Sequential substitutions in a nanobody against a DUF4326 domain-containing protein

The target is a bacterial DUF4326 domain-containing protein, and the binder is a nanobody, numbered here sequentially along its chain.

Target sequence: MTTSVKNLKFADYEIYIGRPSIFGNPYRSGSRDENCDHYEEYFQSRIQNDSGFKRQVLTLKDKRLGCFCKPERCHGDTIVAYPEGEKSFE
Starting binder sequence: QVQLAESGGGLVQPGGSLRLSCSASGGYSSIFKMGWYRQAPGKQRELVASIGISYTGYTNYADSVKGRFTISRDNVEKRVYLEMNNLKPEDTAVYYCNARRNGVDYWGQGTQVTVSS

A model of the two together, with the target as the first chain:
Amino acid sequence: MTTSVKNLKFADYEIYIGRPSIFGNPYRSGSRDENCDHYEEYFQSRIQNDSGFKRQVLTLKDKRLGCFCKPERCHGDTIVAYPEGEKSFE
Amino acid sequence: QVQLAESGGGLVQPGGSLRLSCSASGGYSSIFKMGWYRQAPGKQRELVASIGISYTGYTNYADSVKGRFTISRDNVEKRVYLEMNNLKPEDTAVYYCNARRNGVDYWGQGTQVTVSS
């Protein structure tokens, strides 16, 4: 099984990851790419510094995550990358 | 403290190709993003391409280089590459490797790329 992001208008999903949930992207003011870049940096900081957030994100592993964005770039891509064990430079 | 080492610059004729390489050392864990910027004489430093390191590998390109340049990463070797094809005189600049880690930008020394007949 894998973690995936679904456009909730067109597919079944299990957990909503948009605003106002704790998984939502707080950045709205820029382009889609800019907002997703900001989200990814914010996410890295939260994972490192907020154990409660980290625990909640780890519960998303192997779930279908719902938002309105796909197939376009989405903050959910960051969330999917983390629970699947993807790693940066060690 | 991230240290960045660049290589691959040089002199090339229009239409030619170069491949830039940048290696990260020191405090490279948790690097968020890496990329290449360039600065021509009398101009501001501008983004050329960037690639995500921490979670996703999303790439971004300046409009002027789309379709000609490709950024890639090798997370095992802690390197990023910029494959530059169909080079034009306006690509002439000093190219700087950049890494962003914990909200701080780190820069390499720069490597000169010159496209001239």

The site combines helical residues of the target, many of them acidic (D33, D37, E40, E41, D77), with a loop segment from G85 to E90 that includes the aromatic F89. In the starting model, binder residues A24, Y28, I31, M34, I53, N75 and K78 gather around target F89. Binder Y55 and T56 in CDR2 and F32 in CDR1 lie against the helices, and binder R100 in CDR3 pairs with target E41. No laboratory measurement supports what follows: the structures and the binding outcomes alike are computed. Each design is compared with the parent sequence, meaning the best design so far.

1. The first design carries two substitutions, Y58R in CDR2 and R101K in CDR3. In the parent sequence, Y58 lies against target R73 and D77 and hydrogen-bonds to D77, while R101 has no lasting contact with the target. Should the binder carry both substitutions, its affinity for the target is predicted to rise, and the pair is carried forward. R58 now forms salt bridges with target D33 and D37, although it also sits near the like-charged R73. A positive charge facing two acids probably helps, but the share due to K101, which still makes no steady contact, is unresolved.

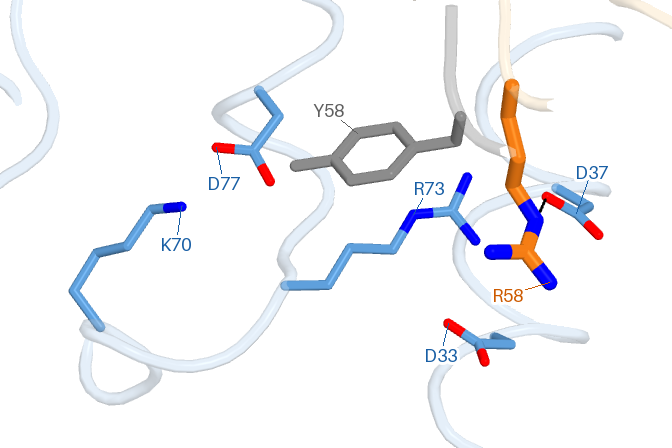
Close-up of Y58R with target residues D33, D37, K70, R73 and D77; the old side chain is gray, the new one orange and the target blue. The close-ups each come from a single predicted structure, whose polar contacts are dashed; the discussion ignores those that don't recur across predictions.

2. The next design carries Y55L in CDR2. Y55 rests on target E40, F43, Q44, T78 and Y82. For Y55L, predicted binding to the target is about steady, and the parent sequence is retained. L55 keeps all of these neighbors except T78, while T56 and R58 each lose a packing contact, with D77 and D33 respectively. Leucine is also nonpolar, which may be enough to preserve most of this contact.

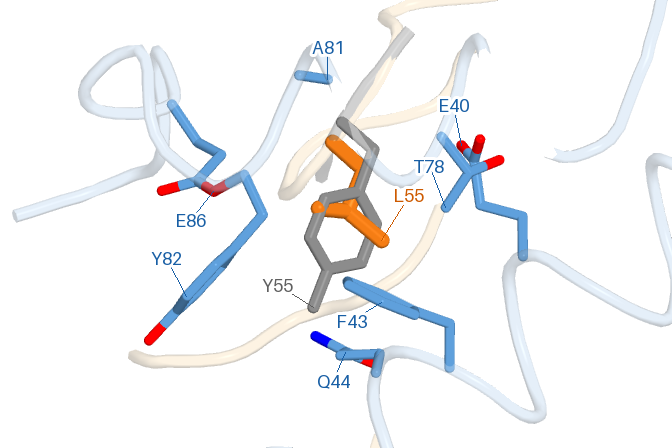
Close-up of Y55L with target residues E40, F43, Q44, T78, A81, Y82 and E86.

3. I53L exchanges one aliphatic side chain in CDR2 for another of equal size but different branching. I53 packs against target F89. I53L in the binder is expected to raise affinity for the target by a large margin, and it joins the parent sequence. L53 touches both S88 and F89, and its backbone hydrogen-bonds with that of S88. Nearby, A24 regains contact with F89, and the backbones of S30 and I31 bond to F89 and S88, while S54 gives up its hydrogen bond to Q44. The leucine shape presumably suits this loop better.

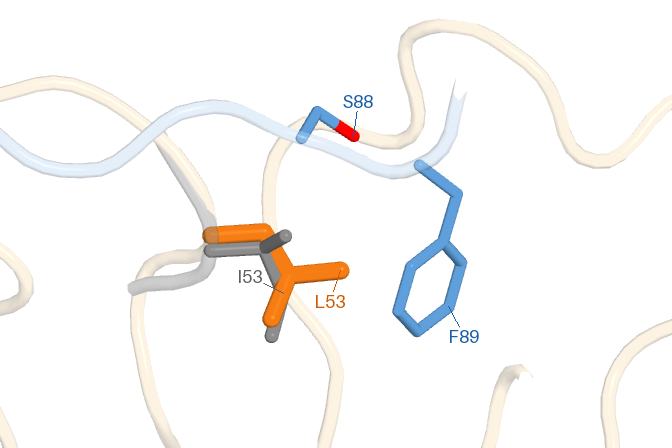
Close-up of I53L with target residues S88 and F89.

4. R58Y puts tyrosine back at position 58 while leaving K101 and L53 in place. R58 holds salt bridges to target D33 and D37 and lies close to R73. The substitution is predicted to hurt binding to the target badly, so R58 stays in the parent sequence. Y58 touches only R73; N60 picks up contacts with D33 and D37, but S30 loses its hydrogen bonds to Q44 and Q48. The likely cause is the loss of positive charge beside the two acids.

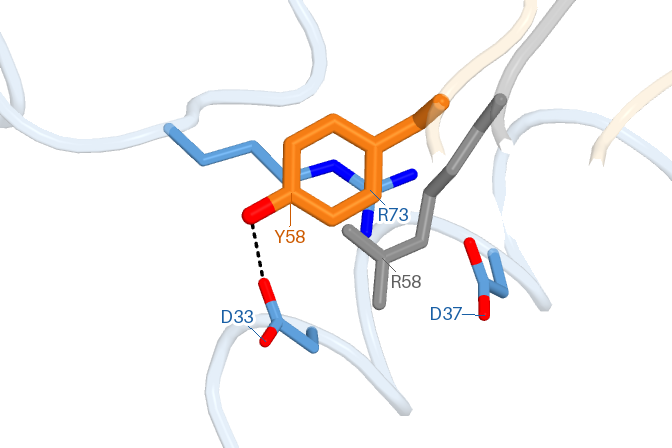
Close-up of R58Y with target residues D33, D37 and R73.

5. G103A adds a single methyl group in CDR3, where G103 only grazes target E41. It is best thought of as a neutral substitution for predicted binding, and the parent sequence stands unchanged. A103 makes the same marginal contact, which fits so small a change at the edge of the interface.

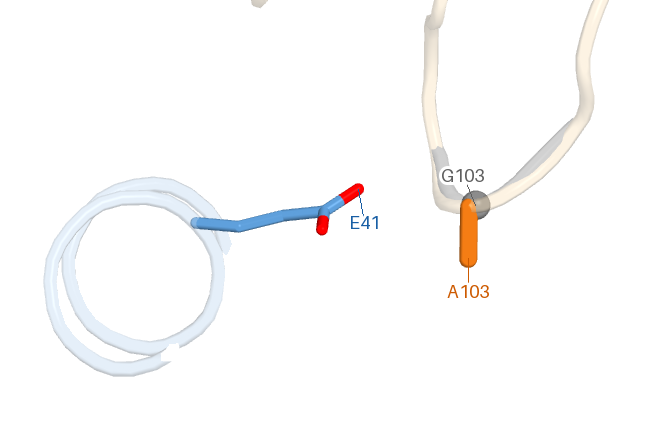
Close-up of G103A with target residue E41.

6. Y55S and R58K arrive together in CDR2. Y55 packs among target E40, F43, Q44, T78 and Y82 and shares a backbone hydrogen bond with E86; R58 makes the salt bridges to D33 and D37. Should the binder carry both, its affinity for the target is predicted to fall sharply, and neither is kept. The model cannot place the new side chains reliably. Serine offers far less surface than tyrosine, which may matter, but lysine keeps the positive charge, and the pair does not show which change is responsible.

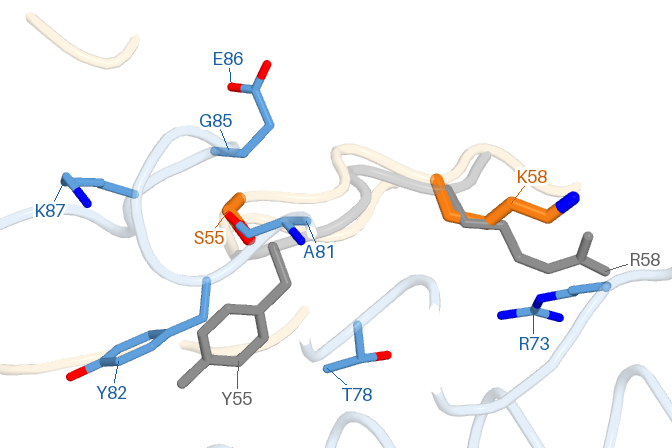
Close-up of Y55S and R58K, laid onto the earlier design's pose, with target residues R73, T78, A81, Y82, G85, E86 and K87.

7. I31D and F32H alter neighboring CDR1 residues. I31 packs on target F89 and hydrogen-bonds to S88 through its backbone; F32 lies against E40, E41 and Q44. For this pair, predicted binding to the target is far lower, and the parent sequence is kept. No trustworthy position emerges for either new residue. Both substitutions replace a nonpolar side chain with a more polar one, a plausible joint cause that cannot be divided between them.

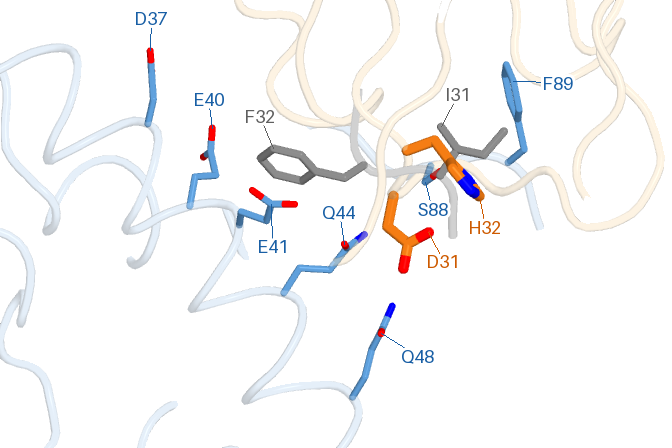
Close-up of I31D and F32H, laid onto the earlier design's pose, with target residues D37, E40, E41, Q44, Q48, S88 and F89.

8. S30T keeps the hydroxyl group in CDR1 and adds a methyl. S30 hydrogen-bonds to target Q44 and Q48, and its backbone pairs with that of F89. S30T in the binder is expected to lower affinity for the target greatly, so serine remains. T30 retains only a slight contact with Q44, and A24 and I31 lose their contacts with F89. The added bulk is the probable reason, since the hydroxyl itself is still present.

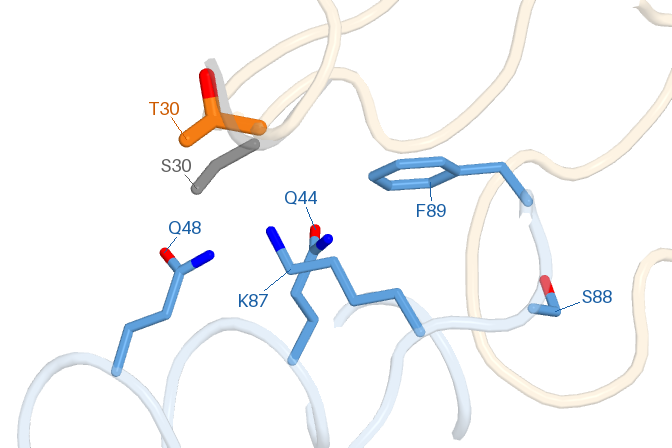
Close-up of S30T with target residues Q44, Q48, K87, S88 and F89.

9. F32L substitutes an aliphatic side chain for an aromatic one in CDR1. F32 packs against target E40, E41 and Q44. The substitution is predicted to damage binding to the target severely, and F32 is retained. L32 has no dependable modelled position, so its contacts cannot be read. Leucine is still nonpolar, which suggests that the size or aromatic character of phenylalanine matters here.

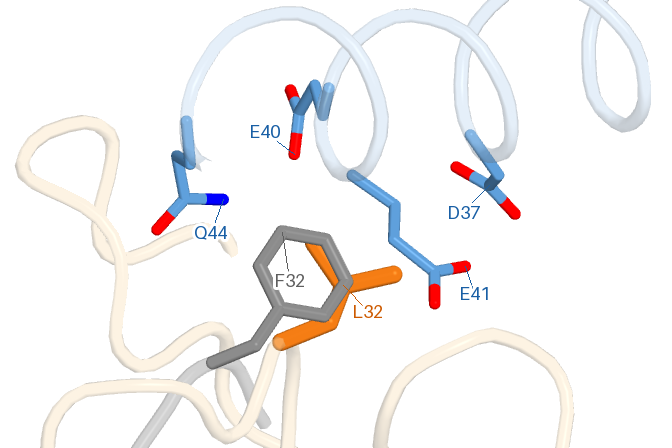
Close-up of F32L with target residues D37, E40, E41 and Q44.

10. I31L in CDR1 is paired with S54W in CDR2. I31 packs on target F89 and bonds to S88 through its backbone, while the S54 side chain hydrogen-bonds to the backbone of S88. The pair is best thought of as a severe downgrade to predicted binding, and the parent sequence continues. Neither new side chain is placed with confidence. Tryptophan is much larger than serine and may crowd the site, but I31L could also contribute.

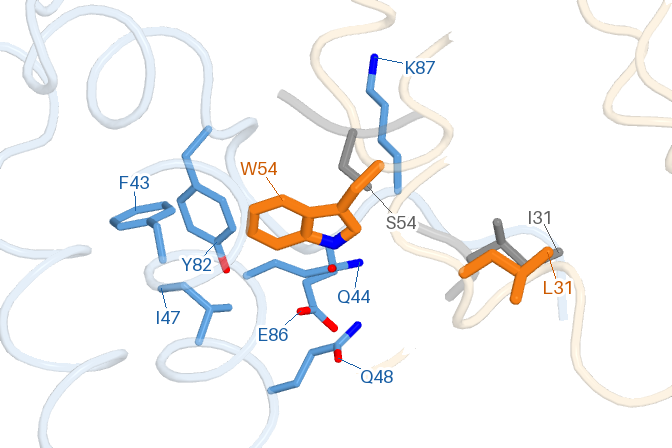
Close-up of S54W and I31L with target residues F43, Q44, I47, Q48, Y82, E86 and K87.

11. Y55F removes only the hydroxyl group of Y55, which packs among target E40, F43, Q44, T78 and Y82 and shares a backbone hydrogen bond with E86. Should the binder carry Y55F, its affinity for the target is predicted to fall, though less drastically than in the preceding design; tyrosine is kept. F55 preserves the packing and adds E86 to it, but the backbone hydrogen bond disappears. The contacts do not fully explain the result, because leucine, which also lacks the hydroxyl, was roughly neutral in the earlier I53 parent.

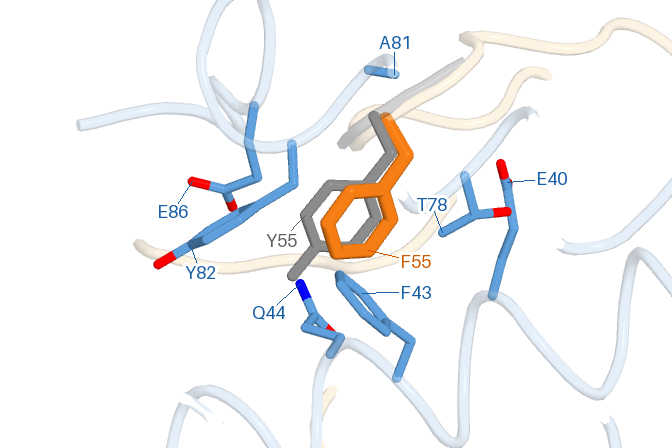
Close-up of Y55F with target residues E40, F43, Q44, T78, A81, Y82 and E86.

12. L53F and R58Y come together in CDR2. L53 packs on target S88 and F89, and R58 pairs with D33 and D37. For this combination, predicted binding to the target is far lower, and both parent residues stay. F53 keeps the contacts with S88 and F89 and gains a backbone bond to K87; Y58 touches R73 and hydrogen-bonds to D77. The loss of R58 probably accounts for much of the fall, as R58Y alone is also far worse, so the effect of F53 remains unclear.

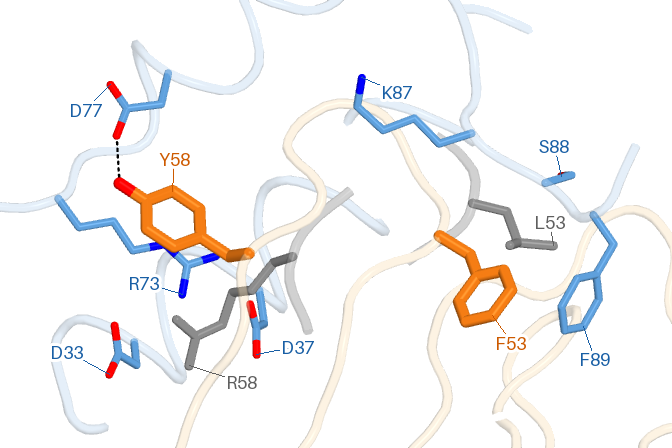
Close-up of L53F and R58Y with target residues D33, D37, R73, D77, K87, S88 and F89.

13. T56Y is combined with R58F. T56 hydrogen-bonds to target E40 through both backbone and side chain and also packs on D77, while R58 forms its salt bridges to D33 and D37. The pair is expected to lower affinity for the target greatly and is set aside. The modelled positions of Y56 and F58 are too uncertain to interpret. Phenylalanine lacks the charge that faces the acids, a likely contributor, but T56Y is not tested separately.

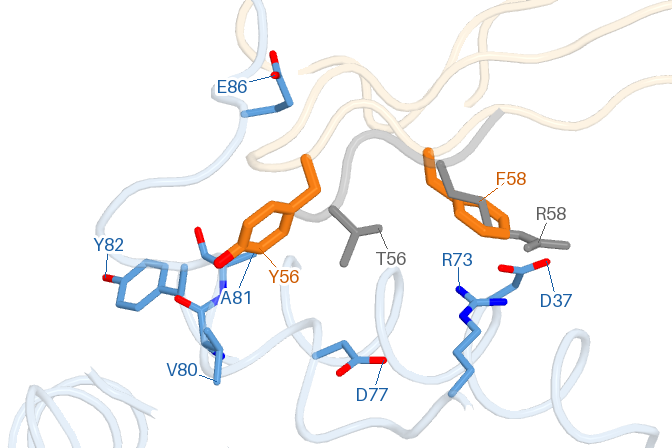
Close-up of T56Y and R58F, laid onto the earlier design's pose, with target residues D37, R73, D77, V80, A81, Y82 and E86.

14. Y28R in CDR1 and L53E in CDR2 both introduce charge around target F89, which Y28 and L53 contact in the parent sequence. Together they are predicted to hurt binding to the target badly, and the parent sequence is retained. The model settles on no clear placement for either residue. Charged side chains are probably poor partners for a nonpolar ring, though the two effects cannot be separated.

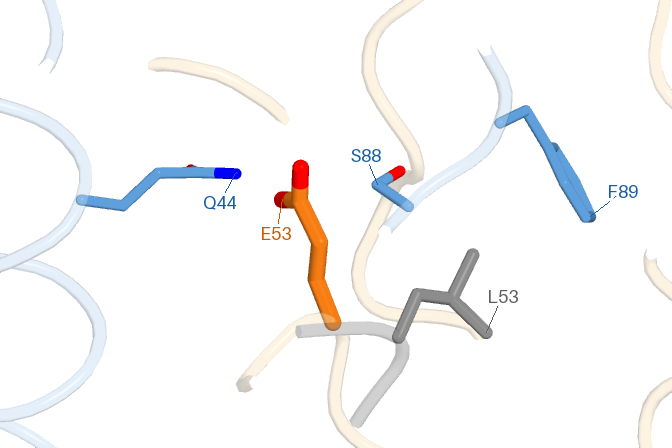
Close-up of L53E, laid onto the earlier design's pose, with target residues Q44, S88 and F89.

15. R100Y changes the CDR3 residue that packs on target E41 and forms a salt bridge with it. The substitution is best thought of as a severe downgrade to predicted binding, and R100 remains. Y100 has no well-defined modelled position. Tyrosine carries no positive charge to pair with E41, which is the simplest explanation.

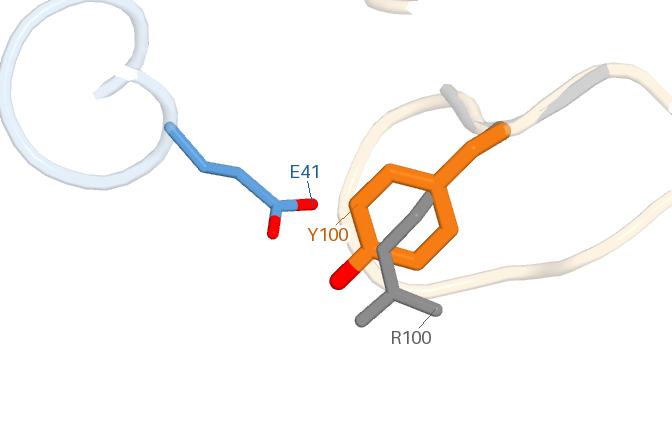
Close-up of R100Y, laid onto the earlier design's pose, with target residue E41.

16. S30G and Y55R are introduced together. S30 hydrogen-bonds to target Q44 and Q48 and pairs with F89 through its backbone; Y55 packs among E40, F43, Q44, T78 and Y82. Should the binder carry both, its affinity for the target is predicted to drop steeply, and the parent sequence is unchanged. Neither residue is reliably positioned. Glycine has no side chain with which to hydrogen-bond, a possible factor, but the pair leaves the contribution of R55 open.

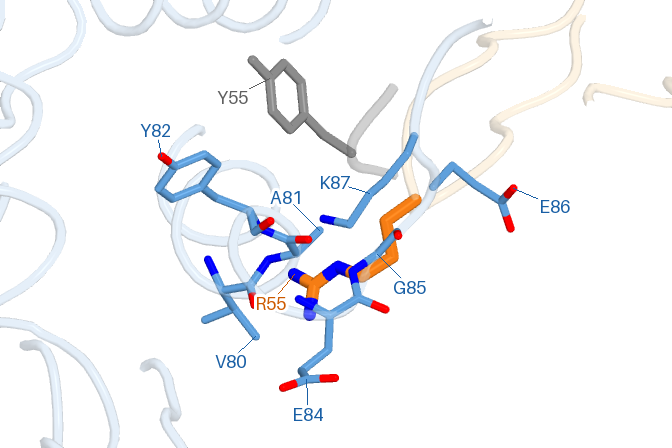
Close-up of Y55R, laid onto the earlier design's pose, with target residues V80, A81, Y82, E84, G85, E86 and K87.

The best design overall is the starting nanobody with Y58R, R101K and I53L. It is predicted to bind far better than the start, and its modelled interface is held with moderate confidence.

Final binder sequence: QVQLAESGGGLVQPGGSLRLSCSASGGYSSIFKMGWYRQAPGKQRELVASIGLSYTGRTNYADSVKGRFTISRDNVEKRVYLEMNNLKPEDTAVYYCNARKNGVDYWGQGTQVTVSS

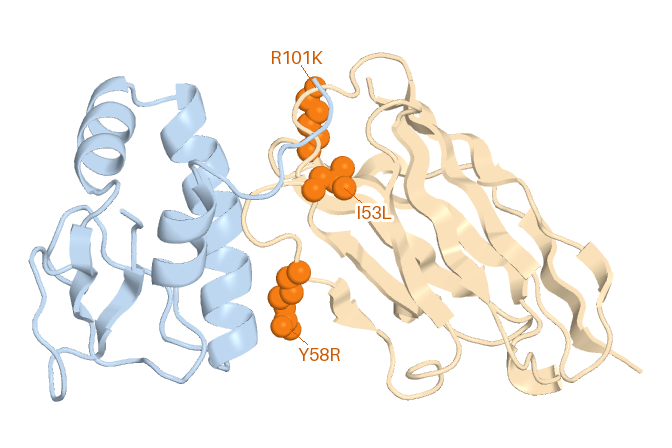
The whole final complex, with the target in pale blue, the binder in pale orange and the side chains that differ from the start as orange spheres.

Taken together, the predictions favor a binder that meets the target's acids with positive charge and surrounds F89 with nonpolar side chains. Arginine is favored at binder position 58, facing target D33 and D37, and at position 100, facing E41; tyrosine fares far worse at either. Lysine at 58 is seen only alongside Y55S, so its own effect is unknown. At position 53, leucine is preferred to isoleucine against S88 and F89, while phenylalanine and glutamate appear only in pairs. Position 32 favors phenylalanine over leucine, and position 30 favors a small serine over threonine near Q44 and Q48. Position 55 suits a broad nonpolar contact: tyrosine is favored over phenylalanine in the improved parent, though leucine was neutral before I53L. Positions 28, 31, 54 and 56 also touch the target, but they change only in pairs, so their individual demands remain tentative. Position 103 tolerates alanine, and the value of K101 is untested on its own. The predictions advise against removing the arginines at 58 and 100 or enlarging S30, and they urge caution about placing charge beside F89.